Reading a nanobody interface on a DUF2190 family protein, one replacement at a time

The target is a DUF2190 family protein from Bilophila wadsworthia, possibly one domain of it: MAQNFKQCGDILQYTNTGSADVASEELIVFGALAGVALADIPAGGTGSVQISGVFALPKKADDAPTQGQALYWNATDKVVTVSDSVTVSEVKTEFPRIGKAAYAAAGSDTVVEVLLN
The binder is a nanobody, its residues numbered sequentially along the chain, and it starts as: QVKLEESGGGLVQAGGSLRLSCAASGSISRIIYVGWFRQAPGKEREFVADIYWRSGSTYYADSVKGRFTIYRDNYKNTVYLQMNSLKPEDTAVYYCNALPYAGFKQYWGQGTQVTVSS

Predicted complex (target, then binder):
């Protein structure tokens, strides 16, 4: 094992600097990372987030990703989408990429299995 | 537990209108969306329309854009689908679907039949 090895990097400690609590199983985007909270993380608190693996997350209805397709996070509506942005009244909002579809999902499915990062 | 009950289906002539209702009961604390899917005999269940709770945004399948309108009544925990200019192709069982944030477990109603005669 290399002498500069520190950890496997599947789970990171995350400090919730926001004013709202983070619920267990909630997706968090921080910098270029997406992670799923492994327990509730109160505002101002620190907790574990998993940044690797496959998670079932809510999917924008009617999106039908194919296996391996890039997936993005709409933080306002709290859904995974195949679209990297939305434009409303000429204002473009970009969505961060959070991973890829581990398996295809049908438009009628309400979740997609996301391979994080 | 969350229960969804659809109503308002029936038989209507082509060009007519119906309004479907989806009443939610039970413990729904946080909703991502409520929407409608439909399934005709021998076909896959397909998306019709939904409304997102946080933003109020609505989305429609291309086949119903301009004819159907989804909206909600926050005081009654009810979502409506106004269906105008109905076509025989709209004949299906219509299912209400809700996705709450906690646990991401979807809930489905039992369905309401809409039959559009030519």
């Amino acid at each position: 094992m290399a002498q500069n090895f520190k950890q496997c990097g599947d789970i990171l400690q995350y400090t919730n600097t926001g004013s709202a609590d983070v619920a267990s199983e909630e997706l968090i985007v921080f910098g270029a990372l997406a992670g799923v909270a492994l327990a509730d993380i109160p505002a101002g608190g620190t907790g574990s987030v998993q940044i690797s693996g496959v998670f079932a997350l809510p999917k924008k209805a009617d999106d039908a990703p194919t296996q391996g397709q890039a997936l993005y996070w709409n933080a306002t509506d709290k859904v995974v989408t195949v679209s990297d942005s939305v434009t409303v009244s000429e204002v473009k909002t970009e969505f961060p990429r959070i991973g890829k579809a581990a398996y295809a999902a049908a438009g009628s499915d309400t979740v997609v299995e996301v391979l994080l990062n | 537990q969350v229960k969804l009950e659809e109503s308002g289906g029936g038989l209507v002539q082509a060009g007519g209108s119906l309004r479907l209702s989806c009443a939610a009961s039970g413990s729904i604390s946080r909703i991502i969306y409520v929407g409608w899917f439909r399934q005709a005999p021998g076909k896959e269940r397909e998306f019709v329309a939904d409304i997102y709770w946080r933003s109020g945004s609505t989305y429609y399948a291309d086949s119903v854009k301009g004819r159907f309108t989804i909206y909600r009544d926050n005081y009654k925990n009810t979502v409506y689908l106004q269906m105008n200019s109905l076509k025989p192709e709209d004949t299906a069982v219509y299912y209400c679907n809700a996705l709450p944030y906690a646990g991401f477990k979807q809930y489905w109603g039992q369905g309401t039949q809409v039959t559009v005669s030519s």
The structures and binding outcomes described here all come from computation; none has been measured.

After Tyr59→Phe + Tyr101→Ile, in the binder's CDR2 and CDR3, how well does this binder bind?

Probably about as well as before, so the starting design remains the running best. Phe59 still packs against the target's Lys60, as Tyr59 did. Tyr101 lay against the target's Glu26 and Lys78, while Ile101 only just reaches Lys78. The binder's Ile32 picks up a contact with Val79. Phe keeps the aromatic ring of Tyr, which may be why position 59 takes the change calmly.

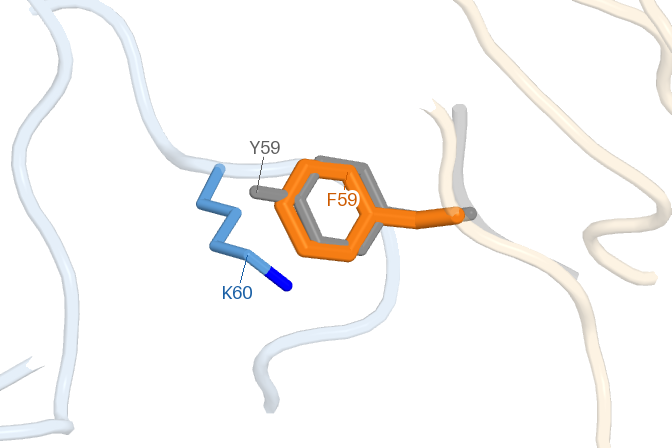
Close-up of Tyr59→Phe, with the old side chain in gray, the new one in orange and the target's Lys60 in blue. Throughout, dashed lines are the polar contacts of just the one model drawn; some don't hold up in repeat predictions, and the text doesn't count them.

How would you characterise the impact of Tyr33→Arg (CDR1) + Phe104→Leu (CDR3) on the bound state?

The bound state is predicted to be stabilised, and both replacements carry forward. At 33, Tyr and Arg alike make only marginal contact, Arg with the target's Ala61 and Thr110. Phe104 sat on Leu57 and Pro58; Leu104 rests on Ala56 instead. The backbone of the binder's Arg45 gains a hydrogen bond to Ser108, but Tyr52 loses one to the backbone of Ala61, and the backbone of Ser55 loses one to Asp77. This mixed tally doesn't explain the gain, nor show which replacement earned it.

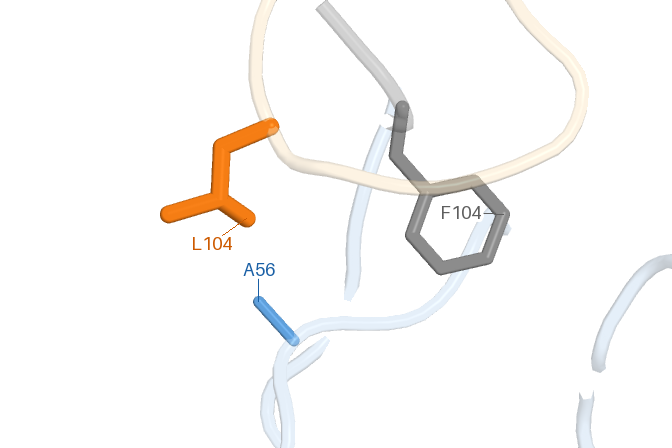
Close-up of Phe104→Leu, the old binder laid onto the new pose, with the target's Ala56.

If you tried Ser57→Lys (CDR2) + Leu104→Glu (CDR3) in the binder, what outcome for binding would you anticipate?

A steep decline is the prediction, and the running best stands. Ser57 was only marginally in touch with the target's Asp77, whereas Leu104 was packed on Ala56. The model finds no reliable placement for this candidate, so its new contacts can't be read. A likely reason is that Glu104 puts a charge where a greasy side chain had been, though the pair was tested only together.

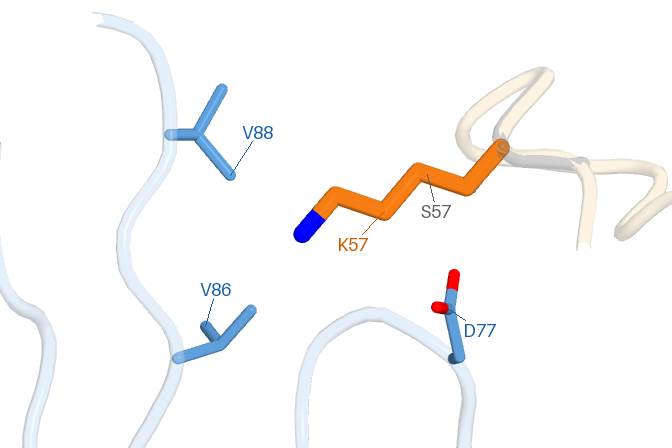
Close-up of Ser57→Lys, the variant laid onto the earlier design's pose, with the target's Asp77, Val86 and Val88.

After Gln106→Asp, near the end of CDR3, how well does this binder bind?

Probably better than before, and Asp106 joins the running best. Like Gln106, it hydrogen-bonds to the target's Thr110 and packs against it. The one new contact is elsewhere, where the binder's Arg33 settles on Ala61. The replacement swaps a neutral side chain for a negative one, but the contacts alone don't show why that should help.

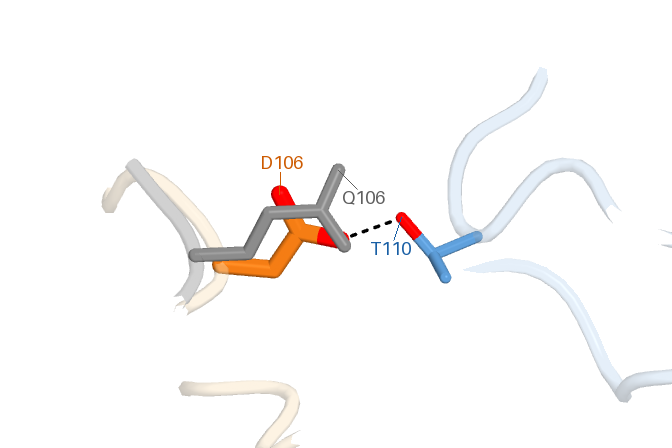
Close-up of Gln106→Asp, with the target's Thr110.

How would you characterise the impact of Tyr52→Lys (CDR2) + Asp106→Tyr (CDR3) on the bound state?

It is predicted to be severely destabilised, so neither replacement is kept. Tyr52 had packed on the target's Asp77 and Val79, and Asp106 had bonded to Thr110. With both changed, no trustworthy pose emerges. Lys lacks the aromatic ring of Tyr52, and Tyr is far bulkier than Asp106, so either could plausibly be at fault.

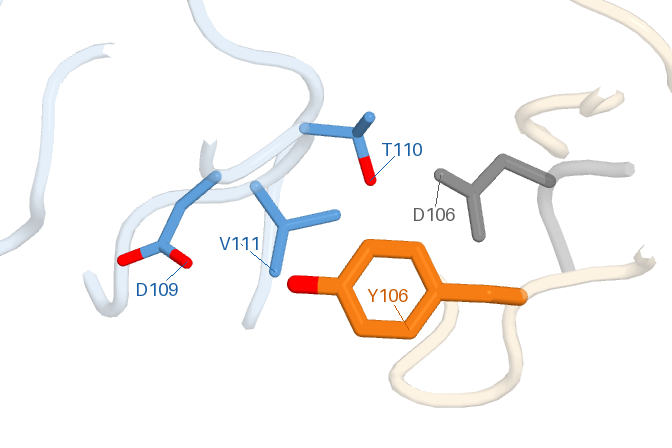
Close-up of Asp106→Tyr, with the target's Asp109, Thr110 and Val111.

If you tried Pro100→Val in the binder's CDR3, what outcome for binding would you anticipate?

A decline, according to the model, and Pro100 stays. Pro100 was only on the fringe of the target's Pro58, and Val100 has no lasting contact at all. Around it, the binder's Arg33 gains a hydrogen bond to the backbone of Thr110 and Leu104 spreads over Ala56 and Leu57, while Ile32 leaves Lys78 and Arg33 leaves Ala61. With gains and losses so mixed, the contacts don't settle the cause.

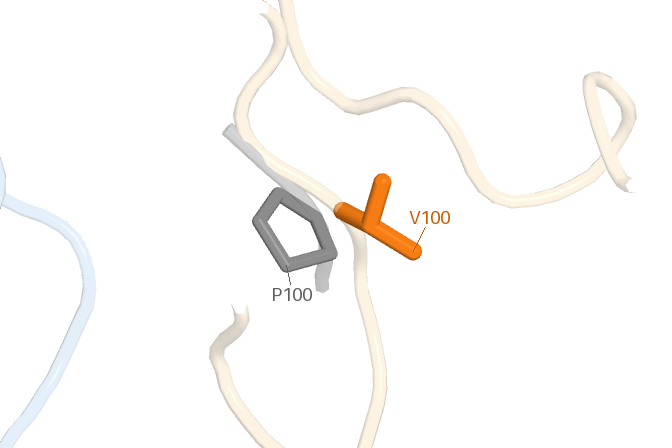
Close-up of Pro100→Val, where no target residue is close enough to be drawn.

After Arg33→Leu in CDR1, how well does this binder bind?

Probably far less well than before, and Arg33 is retained. Its side chain had hydrogen-bonded to the backbone of the target's Lys59 and packed on Ala61. Leu33 holds no steady contact. The binder's Phe37 gains packing on Thr110, but Asp106 loses its own packing there. As this was a single replacement, the inference is fairly direct: Leu cannot make the hydrogen bond that Arg made.

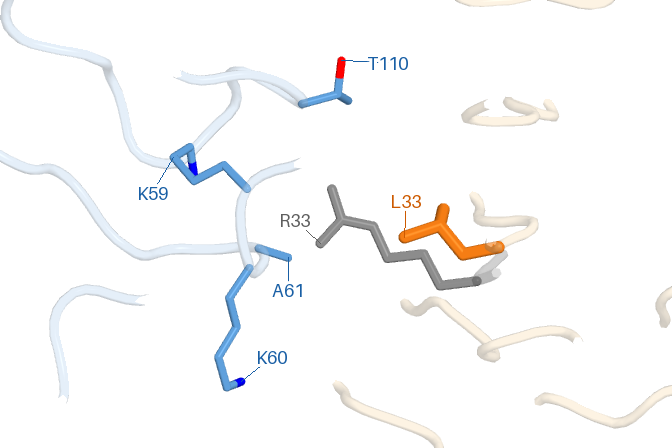
Close-up of Arg33→Leu, with the target's Lys59, Lys60, Ala61 and Thr110.

How would you characterise the impact of Ala102→Pro, in the middle of CDR3, on the bound state?

The bound state is expected to be stabilised, and Pro102 enters the running best. Ala102 had touched the target's Pro58; Pro102 lies against Glu25 and Glu26. The larger change is next door, where the binder's Tyr101 now hydrogen-bonds to the backbone of Leu27 and packs on Pro58 and Trp73. Arg33 gives up its packing on Ala61. The fuller use of Tyr101 probably accounts for much of the gain.

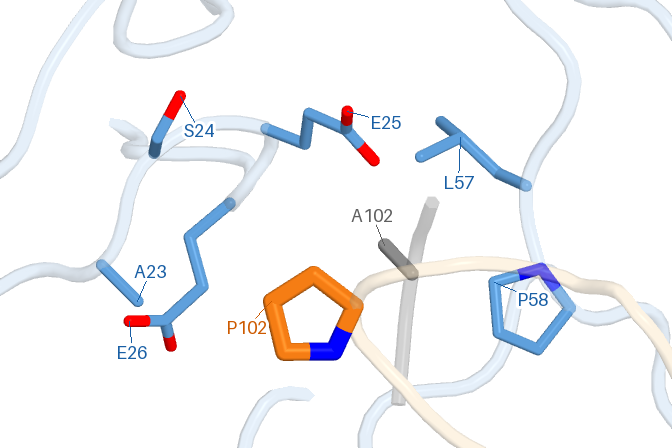
Close-up of Ala102→Pro, with the target's Ala23, Ser24, Glu25, Glu26, Leu57 and Pro58.

If you tried Lys105→Arg in the binder's CDR3, what outcome for binding would you anticipate?

Essentially no change is predicted, and the running best keeps Lys105. Neither side chain has a steady contact with the target, and both are positively charged, so a neutral result is unsurprising.

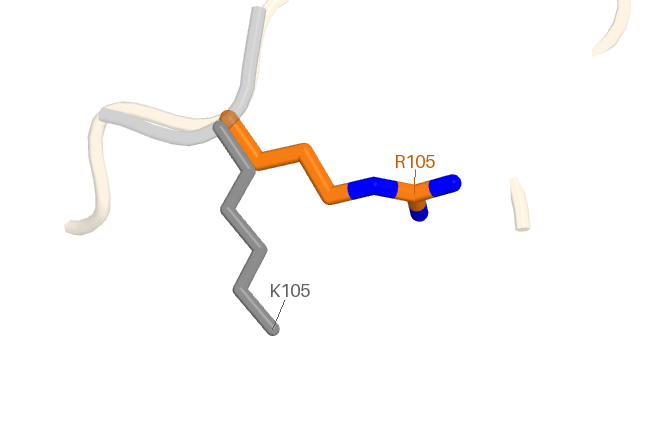
Close-up of Lys105→Arg, where no target residue is close enough to be drawn.

After Ile32→Arg (CDR1) + Tyr101→Arg (CDR3), how well does this binder bind?

Probably far less well than before, and both are dropped. Ile32 had packed on the target's Pro58 and Lys78. Tyr101 had covered Glu26, Pro58, Trp73 and Lys78 and hydrogen-bonded to the backbone of Leu27. The model can't place the new candidate with any assurance. Two positive charges arriving near Lys78 would be expected to meet repulsion, though the pair doesn't reveal which matters more.

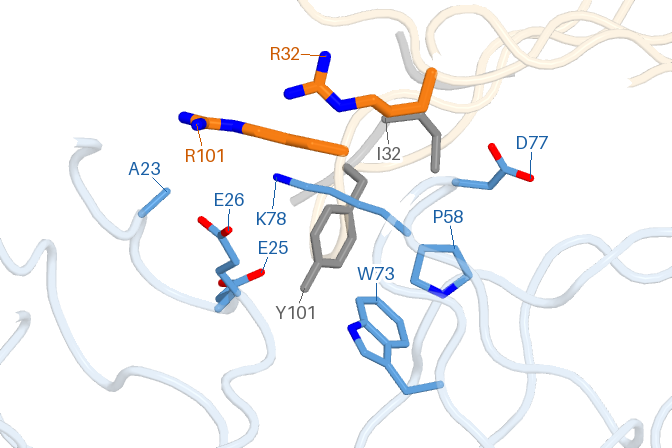
Close-up of Ile32→Arg and Tyr101→Arg, with the target's Ala23, Glu25, Glu26, Pro58, Trp73, Asp77 and Lys78.

How would you characterise the impact of Tyr59→Gly (CDR2) + Tyr101→Asp (CDR3) on the bound state?

It is predicted to be strongly destabilised, leaving the running best unchanged. Gly59 no longer reaches the target's Lys60. Asp101 does form a salt bridge with Lys78, but the contacts of Tyr101 with Glu26, Pro58, Trp73 and Leu27 are gone, and the binder's Ile32 also leaves Pro58. Arg45 gains a hydrogen bond to the backbone of Ser108. It seems one salt bridge doesn't repay the loss of two aromatic side chains.

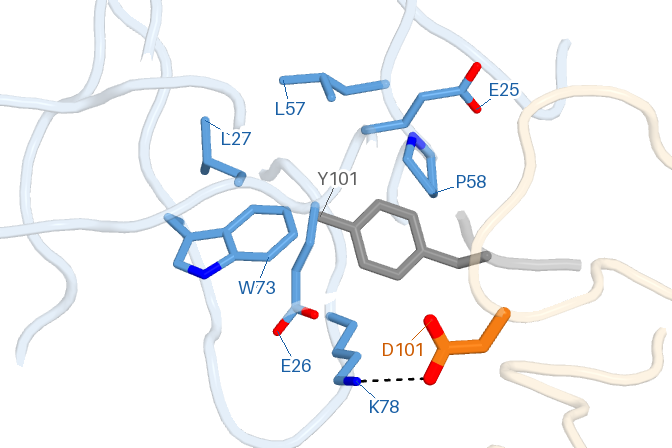
Close-up of Tyr101→Asp, with the target's Glu25, Glu26, Leu27, Leu57, Pro58, Trp73 and Lys78.

If you tried Ser57→Glu in the binder's CDR2, what outcome for binding would you anticipate?

Hardly any difference, by the model's reckoning, so Ser57 stays. It had only grazed the target's Asp77, whereas Glu57 packs on Val88. The backbone of the binder's Ser55 also gains a hydrogen bond to Asp77. These additions bring no predicted benefit, perhaps because a charged side chain gains little from a greasy neighbour such as Val88.

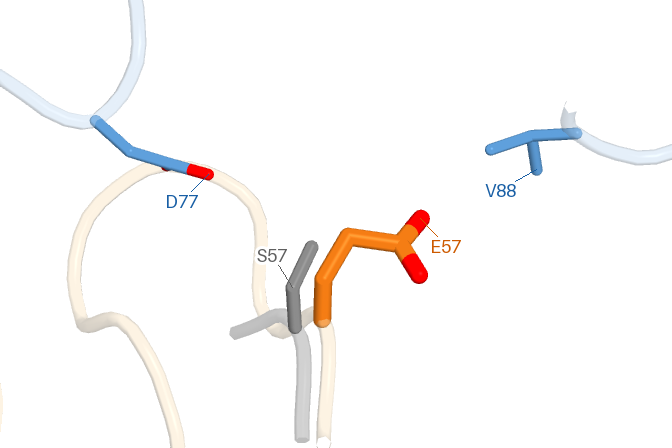
Close-up of Ser57→Glu, with the target's Asp77 and Val88.

After Arg33→Tyr (CDR1) + Leu104→Phe (CDR3), how well does this binder bind?

Probably much less well than before, and neither is adopted. Arg33 had been hydrogen-bonding to the backbone of the target's Lys59 and Thr110; Tyr33 is merely nearby. Leu104 had packed on Ala56, Leu57, Pro58 and Val111, and Phe104 keeps only Leu57 and Pro58. The binder's Tyr101 also loses Leu27, Pro58 and Trp73. New contacts from Arg54 to Lys78 and from the backbone of Gly103 to Glu25 don't appear to compensate. The pair restores the starting residues at both positions, and its poor showing agrees with the earlier gain from leaving them.

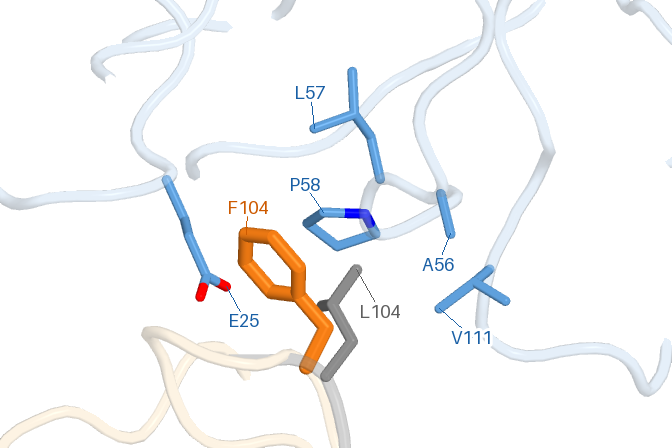
Close-up of Leu104→Phe, with the target's Glu25, Ala56, Leu57, Pro58 and Val111.

How would you characterise the impact of Arg33→Thr (CDR1) + Ser55→Asn (CDR2) on the bound state?

The model has it badly destabilised, and the running best is untouched. Arg33 had its hydrogen bonds to the backbone of the target's Lys59 and Thr110, and the side chain of Ser55 had one to Asp77. No dependable pose is found for the replacements. Thr is much shorter than Arg and uncharged, so it probably can't stand in for it, but the share due to Asn55 is unknown.

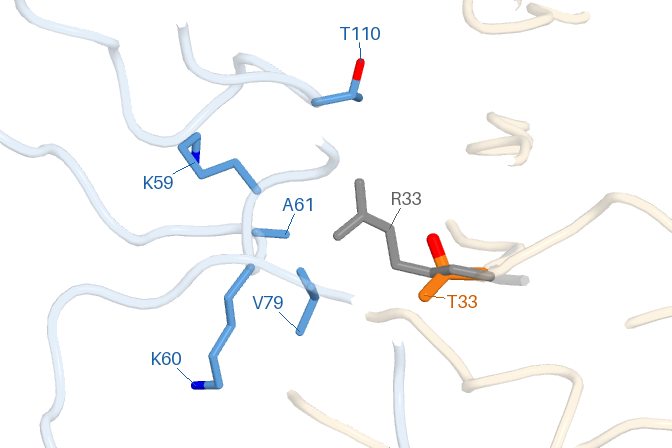
Close-up of Arg33→Thr, the variant laid onto the earlier design's pose, with the target's Lys59, Lys60, Ala61, Val79 and Thr110.

If you tried Leu99→Gln + Pro100→Val, neighbours in the binder's CDR3, what outcome for binding would you anticipate?

An improvement is predicted, and both replacements are carried forward. Leu99 had packed on the target's Pro58 and Thr110. Gln99 stays on Pro58 and adds a hydrogen bond to the backbone of Thr110, something the nonpolar Leu side chain couldn't do. Position 100 has no steady contact before or after. Elsewhere, Arg45 hydrogen-bonds to the backbone of Ser108, Arg54 packs on Thr76 and the backbone of Ser55 bonds to Asp77, while Tyr101 leaves Glu26. Val100 alone looked unfavourable in an earlier design, so Gln99 may matter more, but the pair doesn't prove it.

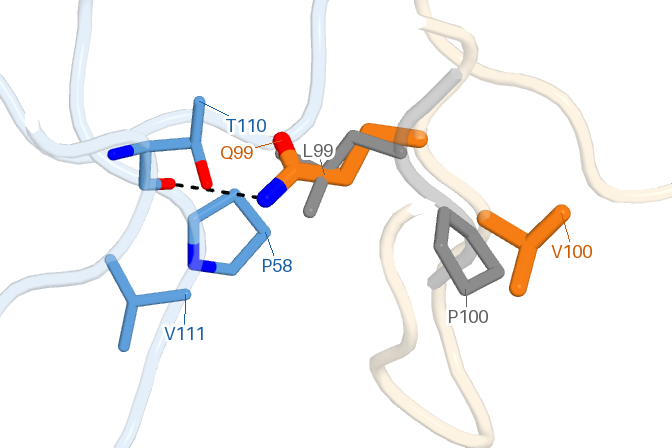
Close-up of Leu99→Gln and Pro100→Val, with the target's Pro58, Thr110 and Val111.

After Tyr52→Ala (CDR2) + Pro102→Val (CDR3), how well does this binder bind?

Probably far less well than before, and both are rejected. Ala52 keeps the target's Asp77 but loses Val79. Pro102 had packed on Ala23 and Glu26, and Val102 makes only glancing contact nearby. The binder's Phe37, Arg45 and Arg54 lose contacts with Thr110, Ser108 and Thr76. Gains by Gln99, Tyr101 and Gly103 don't seem to offset this. Ala is much smaller than Tyr, which may explain part of the fall.

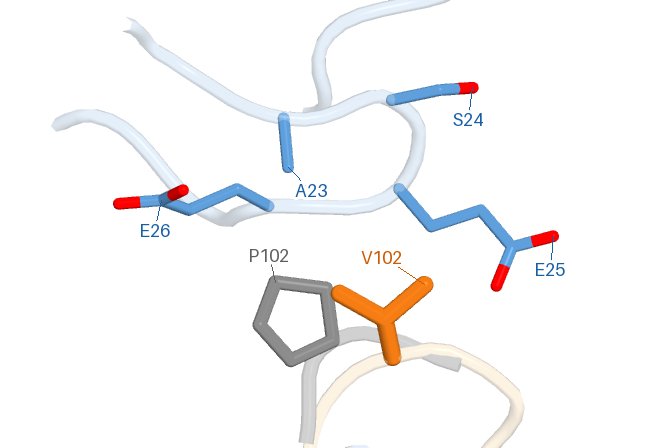
Close-up of Pro102→Val, with the target's Ala23, Ser24, Glu25 and Glu26.

How would you characterise the impact of Ile32→Leu in CDR1 on the bound state?

The bound state is expected to be essentially unaltered, and Ile32 remains. Leu32 still packs on the target's Pro58, though not on Lys78. The binder's Ser57 and Tyr59 gain hydrogen bonds to Asp77, and Gln99 gains one to Thr110, while Arg54 loses Thr76, the backbone of Ser55 loses Asp77 and Tyr101 loses the backbone of Glu25. Leu and Ile are similar in size and greasiness, which fits the even result.

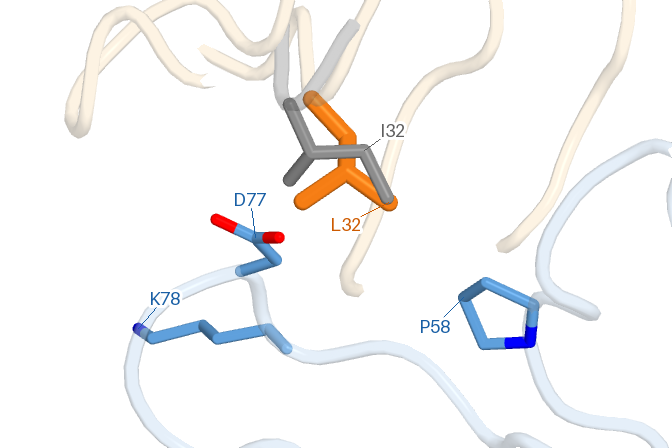
Close-up of Ile32→Leu, with the target's Pro58, Asp77 and Lys78.

The overall best is therefore the design carrying Tyr33→Arg, Leu99→Gln, Pro100→Val, Ala102→Pro, Phe104→Leu and Gln106→Asp, predicted to bind far better than the starting nanobody: QVKLEESGGGLVQAGGSLRLSCAASGSISRIIRVGWFRQAPGKEREFVADIYWRSGSTYYADSVKGRFTIYRDNYKNTVYLQMNSLKPEDTAVYYCNAQVYPGLKDYWGQGTQVTVSS

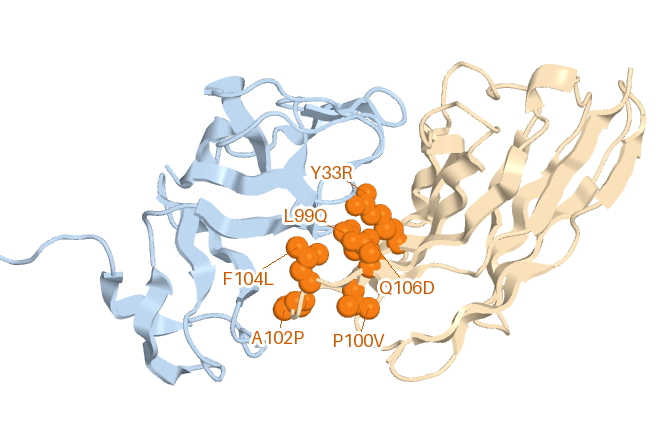
The whole final complex, target in pale blue and binder in pale orange, with the side chains that differ from the start as orange spheres.

What, then, does this target want from a binder?

The predictions favor Arg at 33, reaching the backbone of the target's Lys59 and Thr110; Leu fails there alone, and Tyr and Thr fail in pairs. They favor greasy side chains facing Pro58 and its neighbours: Ile or Leu at 32, and Leu at 104, where Phe and Glu appear only in losing pairs. Tyr101 earns its place once Pro102 is present, spanning Leu57, Pro58, Trp73 and Lys78. Ile101 was tolerated earlier, but Arg and Asp accompany steep declines. Tyr52 looks valuable against Asp77 and Val79, since both pairs that removed it failed.

Near Thr110, Asp at 106 is favored over Gln, and Gln99 with Val100 works as a pair. Position 59 seems content with an aromatic side chain over Lys60, while 57 and 105 accept at least one change without gain. What to avoid is extra positive charge near Lys78, charge in place of Leu104, and any loss of the polar reach of Arg33. Where replacements came in pairs, the blame remains shared.